Antibody Fv mutants against a CdiI immunity protein

A lone arginine stood among the acidic, polar and hydrophobic side chains of a helical site on the target, a CdiI immunity protein domain-containing protein from Pseudomonadota. The binder was an antibody Fv with a heavy chain (HC) and a light chain (LC).

Target sequence: MSNDRFDQELFQRIDEVLLYHWDPDGIARDPVEREHYASFVPEIFSALLDDADGQRVMEILLLLETEFLGLSPRPSHARRVADILVDWRAVLEHKYTGASSY

Starting Fv sequence: VH: EVQLQQSGPVLVKPGASVKISCKASGYTFTSVHMHWVRQSNGKSLEWIGRISPKSGSTSYKHNFKDKASLTVDKSSSTAYMELHSLTSEDSAVYYCARWPLNYWGQGTTLTVSS VL: QAVVTQESALTTSPGETVTLTCRSSTGAITRRDSVNWVQEKPDHLFTGLIAGTSLRVPGVPARFSGSLIGDKAALTITGAQTEDEAIYFCALLDGNRWVFGGGTKLTVL

Modelled complex:
């Protein structure tokens, strides 16, 4: 996929979803901390494009929670966040490429 | 803590195959992709490929698609790389490294000599 | 088919700040990319320092930081120490594949 507008918007949506829906450290209300999760976005983007059902995305979120952030894993929450991201990919695929994610 | 223990050095003749092991401990083996990298004498690192221990899914650098075969054994938390049709150009130190390349094995020296 | 380029060698002194850079042949390295930094010490001892361009691996000393500077990724050592003498590789994520740079030999004198 080489649609630059698709990529730009998907990156933005991943960034927002990690901050406002995933947010395992609870920092969404603090504007100084908005870039807290930014280093994860490119890895999530790559996994999301290669993984139709979001399983790899969910596994990355769980590892980040435990190994990098030192938190207890939240598998059901990670599953829900991955589903939101898969839905965004499908919406943006329809919007920019005219292709369905079927 | 996290440890990746690789099998010992290997000396083989051209045309042979070899299987290198990487035993993981200190983390949940199936939660993290395993990557393989080689370093030829005095040269930069070259990424070979990666495997998902959960699904068995693999991805390879183009020039390694016919050279390397990655597998895992979940019950022993061990990743394997089989290298085929070896030539002297394959002599190198081979590493396993888990995603995101933060922990590395000690390396396995492969020497292909007639 | 990206080619990743690093300085071949840099020299610094204890206490100094030194910055290593990582450049891609395919264009600017941006927040859409991911760059990892690894350290090689003698006898093939590799450890990861930075993941995701700027995330310090747990246990790595705070003097190591990753960032973007212009169109390059950078590893900065603030207050270099003699034990930081090593070879430093960057790895750029290109799709699901990693492309390594040639490595920078850092000498601390």
């Amino acid at each position: 996929m080489s649609n630059d507008r698709f990529d730009q918007e998907l990156f933005q949506r991943i960034d927002e979803v990690l901050l406002y829906h995933w947010d395992p450290d609870g920092i969404a209300r603090d504007p100084v901390e908005r870039e807290h999760y930014a280093s994860f976005v490119p890895e999530i983007f790559s996994a999301l494009l290669d993984d139709a059902d979001g399983q790899r995305v969910m596994e990355i979120l769980l590892l980040l929670e435990t190994e990098f952030l030192g938190l207890s894993p939240r598998p059901s929450h990670a599953r829900r966040v991955a589903d939101i991201l898969v839905d965004w990919r499908a919406v943006l695929e329809h919007k920019y490429t005219g292709a369905s994610s079927y | 803590e996290v440890q990746l223990q690789q099998s010992g050095p290997v000396l083989v003749k051209p045309g042979a195959s070899v299987k290198i092991s990487c035993k993981a401990s200190g983390y949940t083996f199936t939660s993290v992709h395993m990557h393989w990298v080689r370093q030829s004498n005095g040269k930069s690192l070259e990424w070979i490929g990666r495997i998902s221990p959960k699904s068995g899914s693999t991805s390879y650098k183009h020039n390694f698609k016919d050279k390397a075969s990655l597998t895992v054994d979940k019950s022993s938390s061990t990743a394997y790389m089989e290298l085929h049709s070896l030539t002297s150009e394959d002599s190198a130190v081979y590493y396993c490294a888990r995603w995101p390349l933060n922990y590395w094995g000690q390396g396995t020296t492969l020497t292909v000599s007639s | 088919q990206a080619v990743v380029t690093q300085e071949s060698a840099l020299t610094t002194s204890p206490g100094e700040t030194v910055t290593l850079t990582c450049r891609s042949s395919t264009g600017a390295i941006t927040r859409r990319d991911s760059v990892n930094w690894v350290q090689e010490k003698p006898d093939h001892l590799f450890t990861g320092l930075i993941a995701g361009t700027s995330l310090r691996v747990p246990g790595v000393p705070a003097r190591f930081s990753g960032s973007l500077i212009g169109d390059k990724a950078a590893l900065t050592i603030t207050g270099a120490q003699t034990e930081d003498e090593a070879i430093y590789f960057c790895a750029l994520l290109d799709g699901n594949r990693w492309v390594f740079g040639g490595g920078t030999k850092l000498t601390v004198l």

All structures and effects on binding came from computation rather than experiment. Numbering ran sequentially along each chain; binder residues carry HC or LC here, and unprefixed residues belong to the target. Each mutant was built from, and compared with, the parent sequence, meaning the best design up to that point.

1. Swapping LC arginine 32 to tyrosine decreased predicted affinity. The arginine, in CDR-L1, had rested against Gln8 and Phe11. The mutant could not be placed reliably on the target, so its contacts offered no explanation, and the swap was dropped.

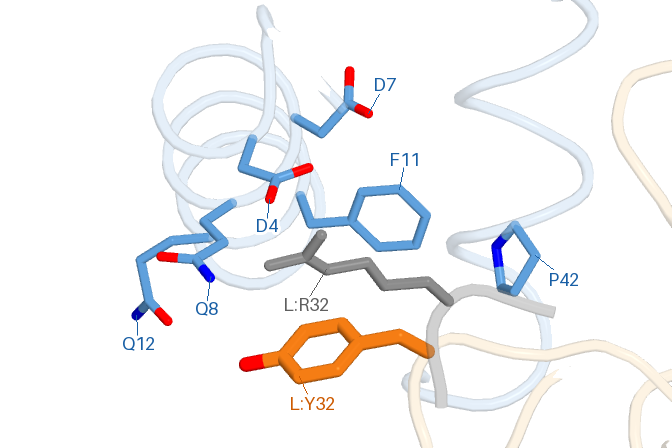
LC arginine 32 to tyrosine near Asp7, Gln8 and Phe11, with the old side chain in gray, the new one in orange and target residues in blue. The close-ups each come from a single predicted structure, whose polar contacts are dashed; the text counts only contacts that most of the models share.

2. With LC serine 34 to tyrosine, the modelled interaction got much weaker. This small CDR-L1 residue had sat against Pro42, and the mutant had no dependable pose. A phenol ring may have been too bulky so close to the target helix. The serine stayed.

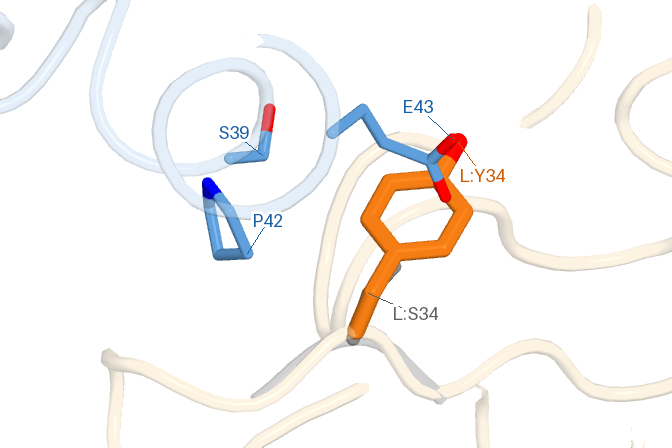
LC serine 34 to tyrosine, overlaid on the parent's pose, with Ser39, Pro42 and Glu43.

3. HC valine 32 to histidine scored below the parent sequence. In CDR-H1, the valine had made a hydrophobic contact with Leu63. The mutant's placement was uncertain, but a larger, more polar ring was plausibly a poorer partner for leucine. The valine was retained.

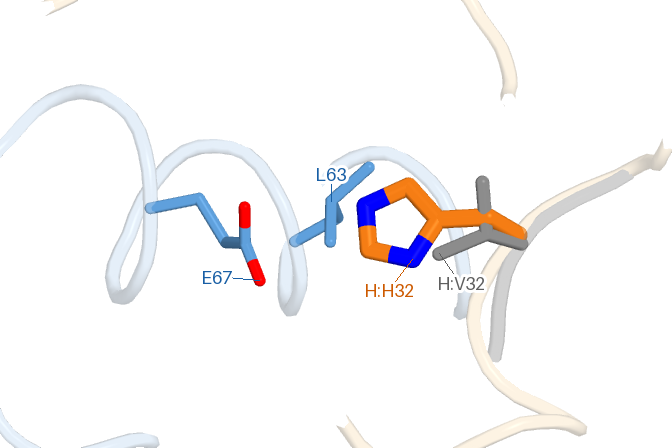
HC valine 32 to histidine, superposed on the parent's pose, beside Leu63 and Glu67.

4. The swap of LC leucine 55 to tyrosine was predicted to diminish binding and was discarded. The CDR-L2 leucine had lain against Phe40 and Phe68. No trustworthy arrangement emerged with tyrosine, whose longer, rigid side chain perhaps fitted those rings less well despite being aromatic itself.

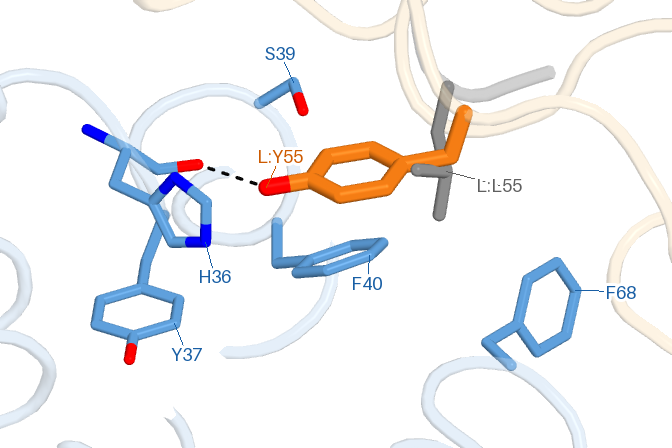
LC leucine 55 to tyrosine among Tyr37, Ser39, Phe40 and Phe68.

5. Changing HC histidine 33 to glutamate increased predicted affinity greatly. The CDR-H1 histidine had simply leaned on Arg56, the site's lone arginine, whereas glutamate formed a salt bridge with it. Since HC Arg50 also lay near Arg56, the new negative charge probably eased the repulsion between them. HC Arg50 now packed against Arg56 and LC Trp98 against Glu43, while HC Lys54 lost its salt bridge to Glu59. This mutant became the parent sequence.

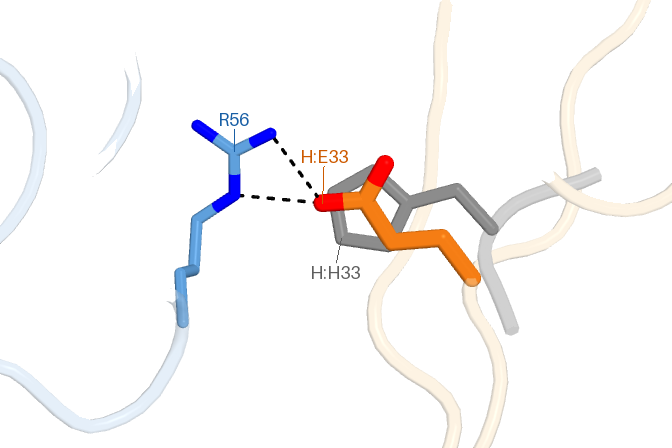
HC histidine 33 to glutamate next to Arg56.

6. The mutant carrying HC serine 31 to glycine was predicted to bind far more weakly and was set aside. The serine, in CDR-H1, had only grazed Glu59, and the glycine mutant found no convincing position on the target. So slight a contact did not account for the loss.

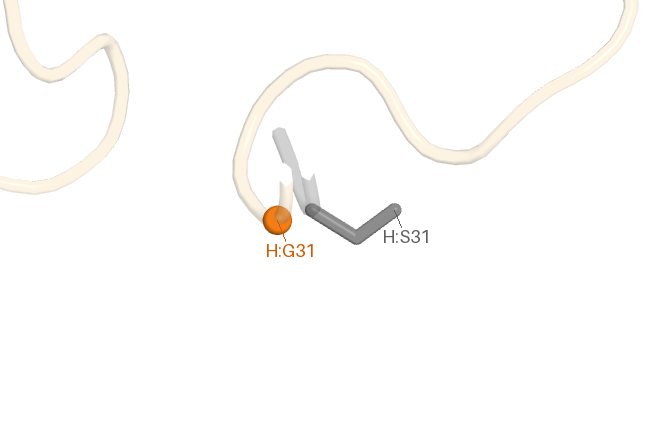
HC serine 31 to glycine, overlaid on the parent's pose, with no target residue near enough to draw.

7. LC arginine 32 to tyrosine, this time in the presence of HC Glu33, scored far below the parent sequence. Here the arginine had formed salt bridges with Asp4 and Asp7 besides touching Phe11. Tyrosine kept only the Phe11 contact, apparently giving up the charge pairing without gaining any packing in return. It was not carried forward.

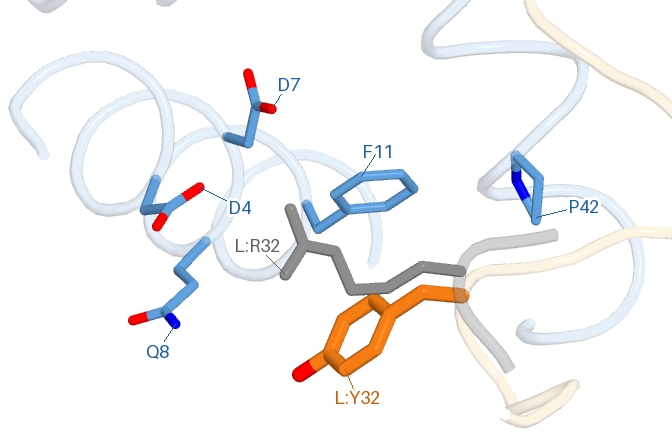
LC arginine 32 to tyrosine alongside Asp4, Asp7, Gln8 and Phe11.

8. Predicted affinity decreased on swapping LC arginine 31 to alanine. The long CDR-L1 side chain had reached Glu35 in a salt bridge, while alanine merely brushed Ala38 and Pro42. Neighboring LC Arg32 also lost its bridge to Asp4. Shortening the side chain seemed to cost the loop some of its hold, and the arginine stayed.

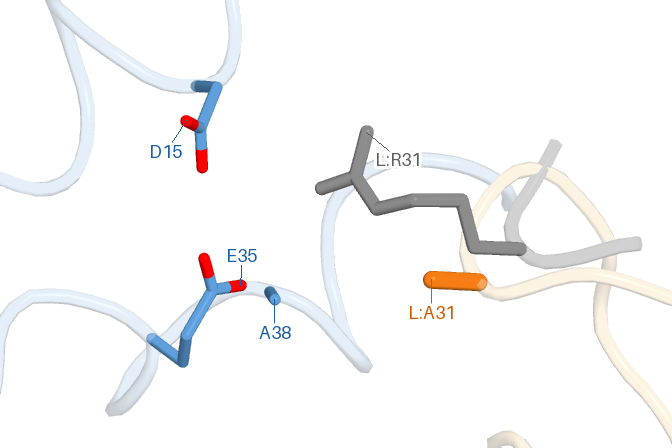
LC arginine 31 to alanine with Asp15, Glu35 and Ala38.

9. LC serine 34 to asparagine made the modelled interaction much weaker. In place of the serine's contact with Pro42, the amide hydrogen-bonded to Glu43, but the Fv shifted. HC Trp99 lost its own hydrogen bond to Glu43, HC Arg50 came away from Arg56, and HC Pro100 left Phe68. In this background those losses likely outweighed the new bond, and the parent sequence stood.

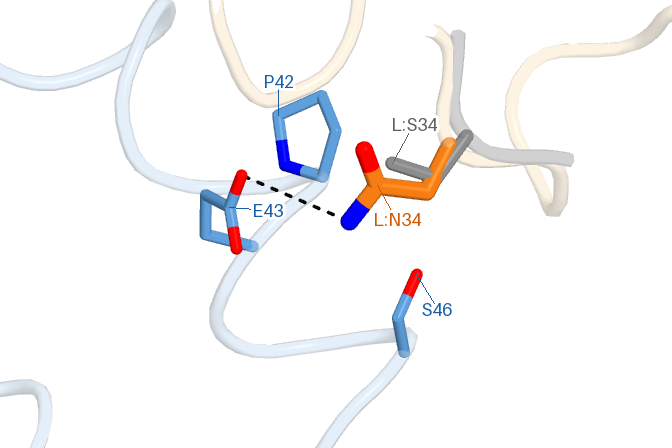
LC serine 34 to asparagine near Pro42, Glu43 and Ser46, with the parent laid onto the mutant's pose.

10. Reversing a charge, LC arginine 32 to glutamate was predicted to diminish binding sharply. The arginine had paired with Asp4 and Asp7 and lain against Phe11. No reliable structure was obtained for the mutant complex, though a carboxylate facing those aspartates would be expected to repel them. The swap was rejected.

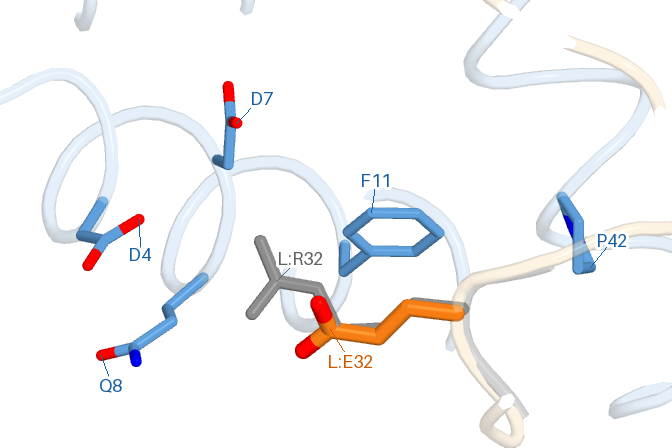
LC arginine 32 to glutamate by Asp4, Asp7 and Phe11.

11. A mutant combining HC serine 31 to glycine, LC arginine 32 to tyrosine and LC serine 34 to asparagine was predicted to bind more tightly, although each swap alone had scored far below this same parent sequence. LC Tyr32 exchanged the salt bridges to Asp4 and Asp7 for broad packing across Asp7, Gln8, Phe11 and Phe45. LC Asn34 traded the Pro42 contact for hydrogen bonds to Glu43 and Ser46, while HC Gly31, like the serine, only skimmed Glu59. Elsewhere, the LC Gly52 backbone gained a hydrogen bond to Glu43 and LC Arg31 moved from Glu35 to Phe11; packing of HC Arg50 against Arg56 and of HC Pro100 against Phe68 was lost. The LC swaps may have helped each other settle against the helices, but no single swap could be credited. All three entered the parent sequence.

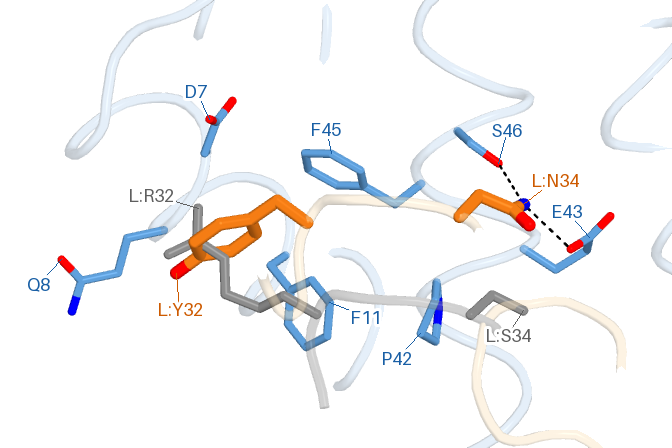
LC arginine 32 to tyrosine and LC serine 34 to asparagine with Asp7, Gln8, Phe11, Glu43, Phe45 and Ser46.

12. A mutant combining LC arginine 31 to tyrosine, LC tyrosine 32 to leucine and LC leucine 55 to valine was predicted to bind far more weakly. In the parent, LC Arg31 had touched Phe11, LC Tyr32 had covered the patch around Phe11 and Phe45, and LC Leu55 had met Ser39, Phe40 and Phe68. The mutant's pose was unresolved. Smaller side chains at LC positions 32 and 55 possibly left both patches underfilled, but the effects could not be separated, and none of the swaps was kept.

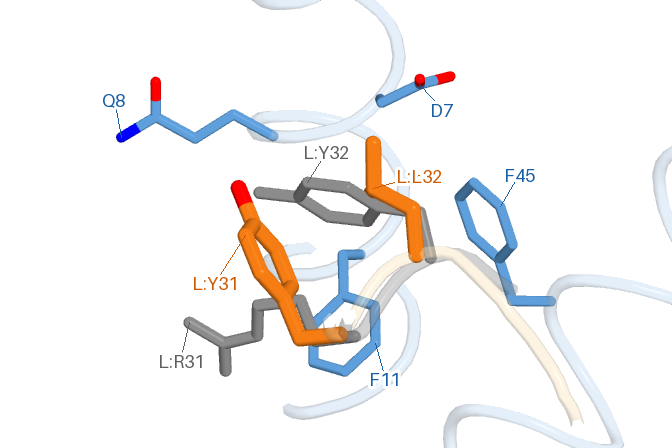
LC arginine 31 to tyrosine and LC tyrosine 32 to leucine, overlaid on the parent's pose, with Asp7, Gln8, Phe11 and Phe45.

13. Swapping LC tyrosine 32 to histidine decreased predicted affinity steeply. Histidine still reached Phe11, but no longer Asp7, Gln8 or Phe45. The smaller, more polar ring seemed unable to span the surface that tyrosine had covered, so tyrosine remained.

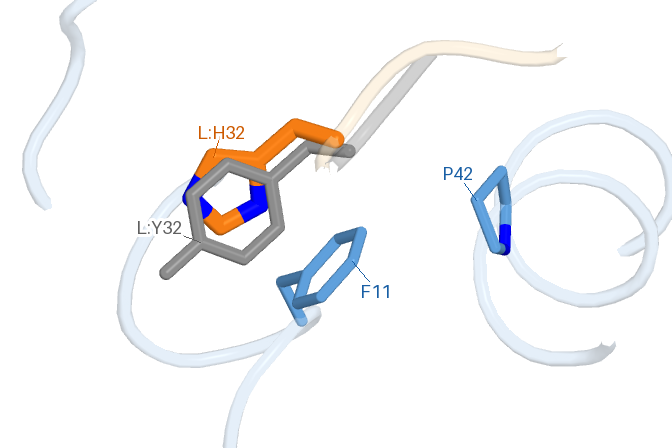
LC tyrosine 32 to histidine near Phe11 and Pro42, with the parent superposed on the mutant's pose.

14. After the swap of HC arginine 98 to aspartate, the modelled interaction got far weaker. The CDR-H3 arginine had formed a salt bridge with Glu67. The mutant adopted a different pose, in which the aspartate lay against the target's Pro31. Turning an attractive pair into a repulsive one probably disfavored the original orientation. The arginine was kept.

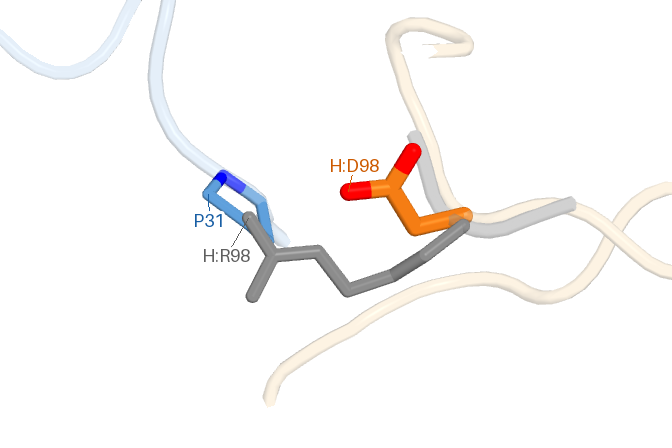
HC arginine 98 to aspartate beside the target's Pro31, with the parent laid onto the mutant's pose.

15. LC proline 58 to valine scored below the parent sequence and was dropped. The CDR-L2 proline had rested on Phe68. Valine preserved that contact and added both packing and a backbone-to-backbone hydrogen bond with Glu67, so the contacts did not explain the decline. Proline's rigid backbone may have mattered more than the additions.

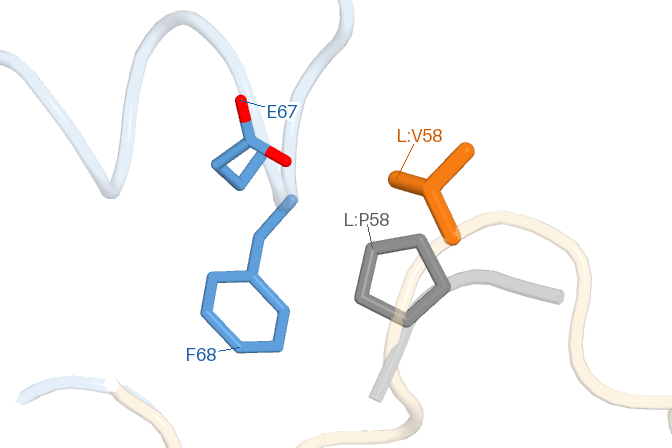
LC proline 58 to valine next to Glu67 and Phe68.

16. The swap of LC aspartate 33 to histidine was predicted to boost binding. Both residues, in CDR-L1, made only glancing contact with Pro42, so no new interaction accounted for the gain. Removing a negative charge near a largely acidic site may have helped, as might an effect on the loop between LC Tyr32 and LC Asn34. The histidine joined the parent sequence.

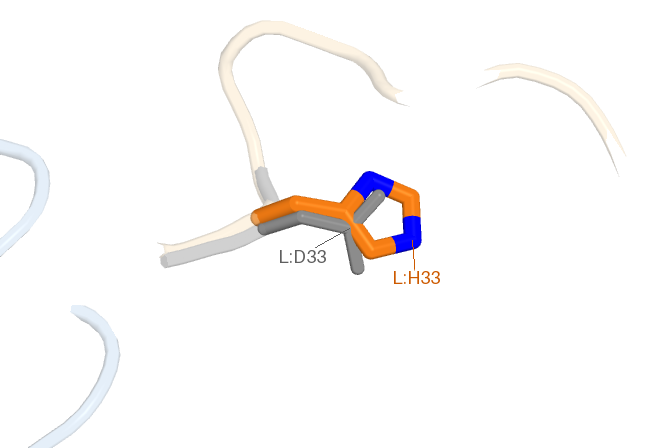
LC aspartate 33 to histidine, with no target residue close enough to be shown.

17. With LC leucine 93 to threonine, predicted affinity decreased. The CDR-L3 leucine had only brushed Ser46, and threonine made no consistent contact with the target. That small difference explained little, though the leucine may have supported neighboring loops. It stayed in place.

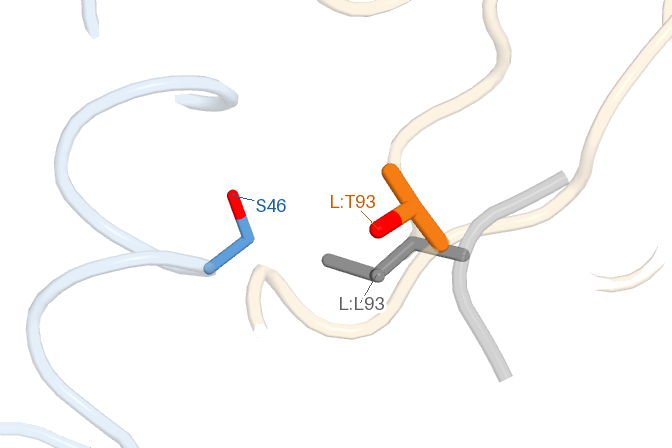
LC leucine 93 to threonine near Ser46.

18. Changing LC proline 58 to aspartate was predicted to diminish binding greatly. Proline had packed against Phe68, whereas aspartate held no lasting contact. A carboxylate was presumably ill suited to both that ring and nearby Glu67, consistent with a larger loss than nonpolar valine had caused. The proline was retained.

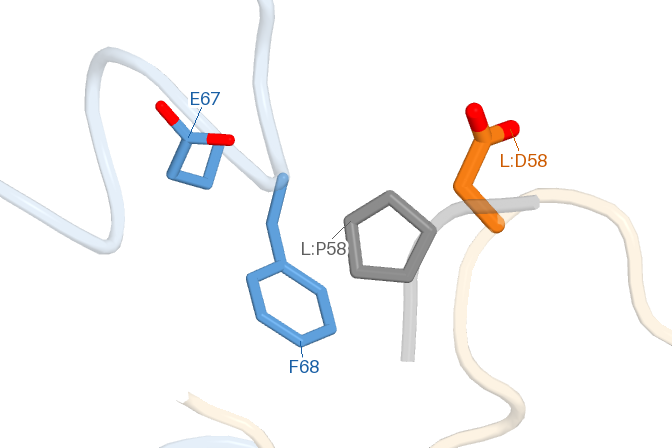
LC proline 58 to aspartate with Glu67 and Phe68.

The best design overall was mutant 16, which scored far above the starting Fv and had a confidently predicted interface. It carried HC serine 31 to glycine, HC histidine 33 to glutamate, LC arginine 32 to tyrosine, LC aspartate 33 to histidine and LC serine 34 to asparagine.

Final Fv sequence: VH: EVQLQQSGPVLVKPGASVKISCKASGYTFTGVEMHWVRQSNGKSLEWIGRISPKSGSTSYKHNFKDKASLTVDKSSSTAYMELHSLTSEDSAVYYCARWPLNYWGQGTTLTVSS VL: QAVVTQESALTTSPGETVTLTCRSSTGAITRYHNVNWVQEKPDHLFTGLIAGTSLRVPGVPARFSGSLIGDKAALTITGAQTEDEAIYFCALLDGNRWVFGGGTKLTVL

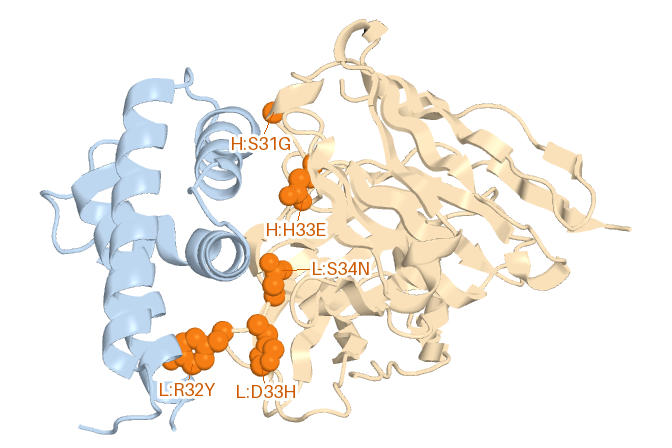
The whole final complex, with the target in pale blue, the binder in pale orange and side chains that differ from the start as orange spheres.

Taken together, the predictions favored a binder that matched the target's charges locally: an acid at HC position 33 for Arg56, and an arginine at HC position 98 for Glu67. In the final model, HC Arg50 also paired with Asp50, though it remained close to the like-charged Arg56. HC Trp99, which was never varied, hydrogen-bonded to Glu43 and lay against Ile60 and Leu63. The hydrophobic patches were best served by nonpolar side chains of modest size, with HC Val32 on Leu63, LC Leu55 on Phe40 and Phe68, and LC Pro58 on Phe68.

In CDR-L1, the predictions favored a large aromatic ring at LC position 32 to cover Phe11 and Phe45, and an amide at LC position 34 for Glu43 and Ser46. These helped only when introduced together and with HC Gly31, so single swaps were a poor guide to the combination. Arginine was preferred to alanine at LC position 31, histidine to aspartate at LC position 33, and leucine to threonine at LC position 93. The models argued against acids facing Asp4, Asp7 or Glu67, against bulky rings at HC position 32 and LC positions 34 and 55, and against shrinking LC Tyr32 once it was seated.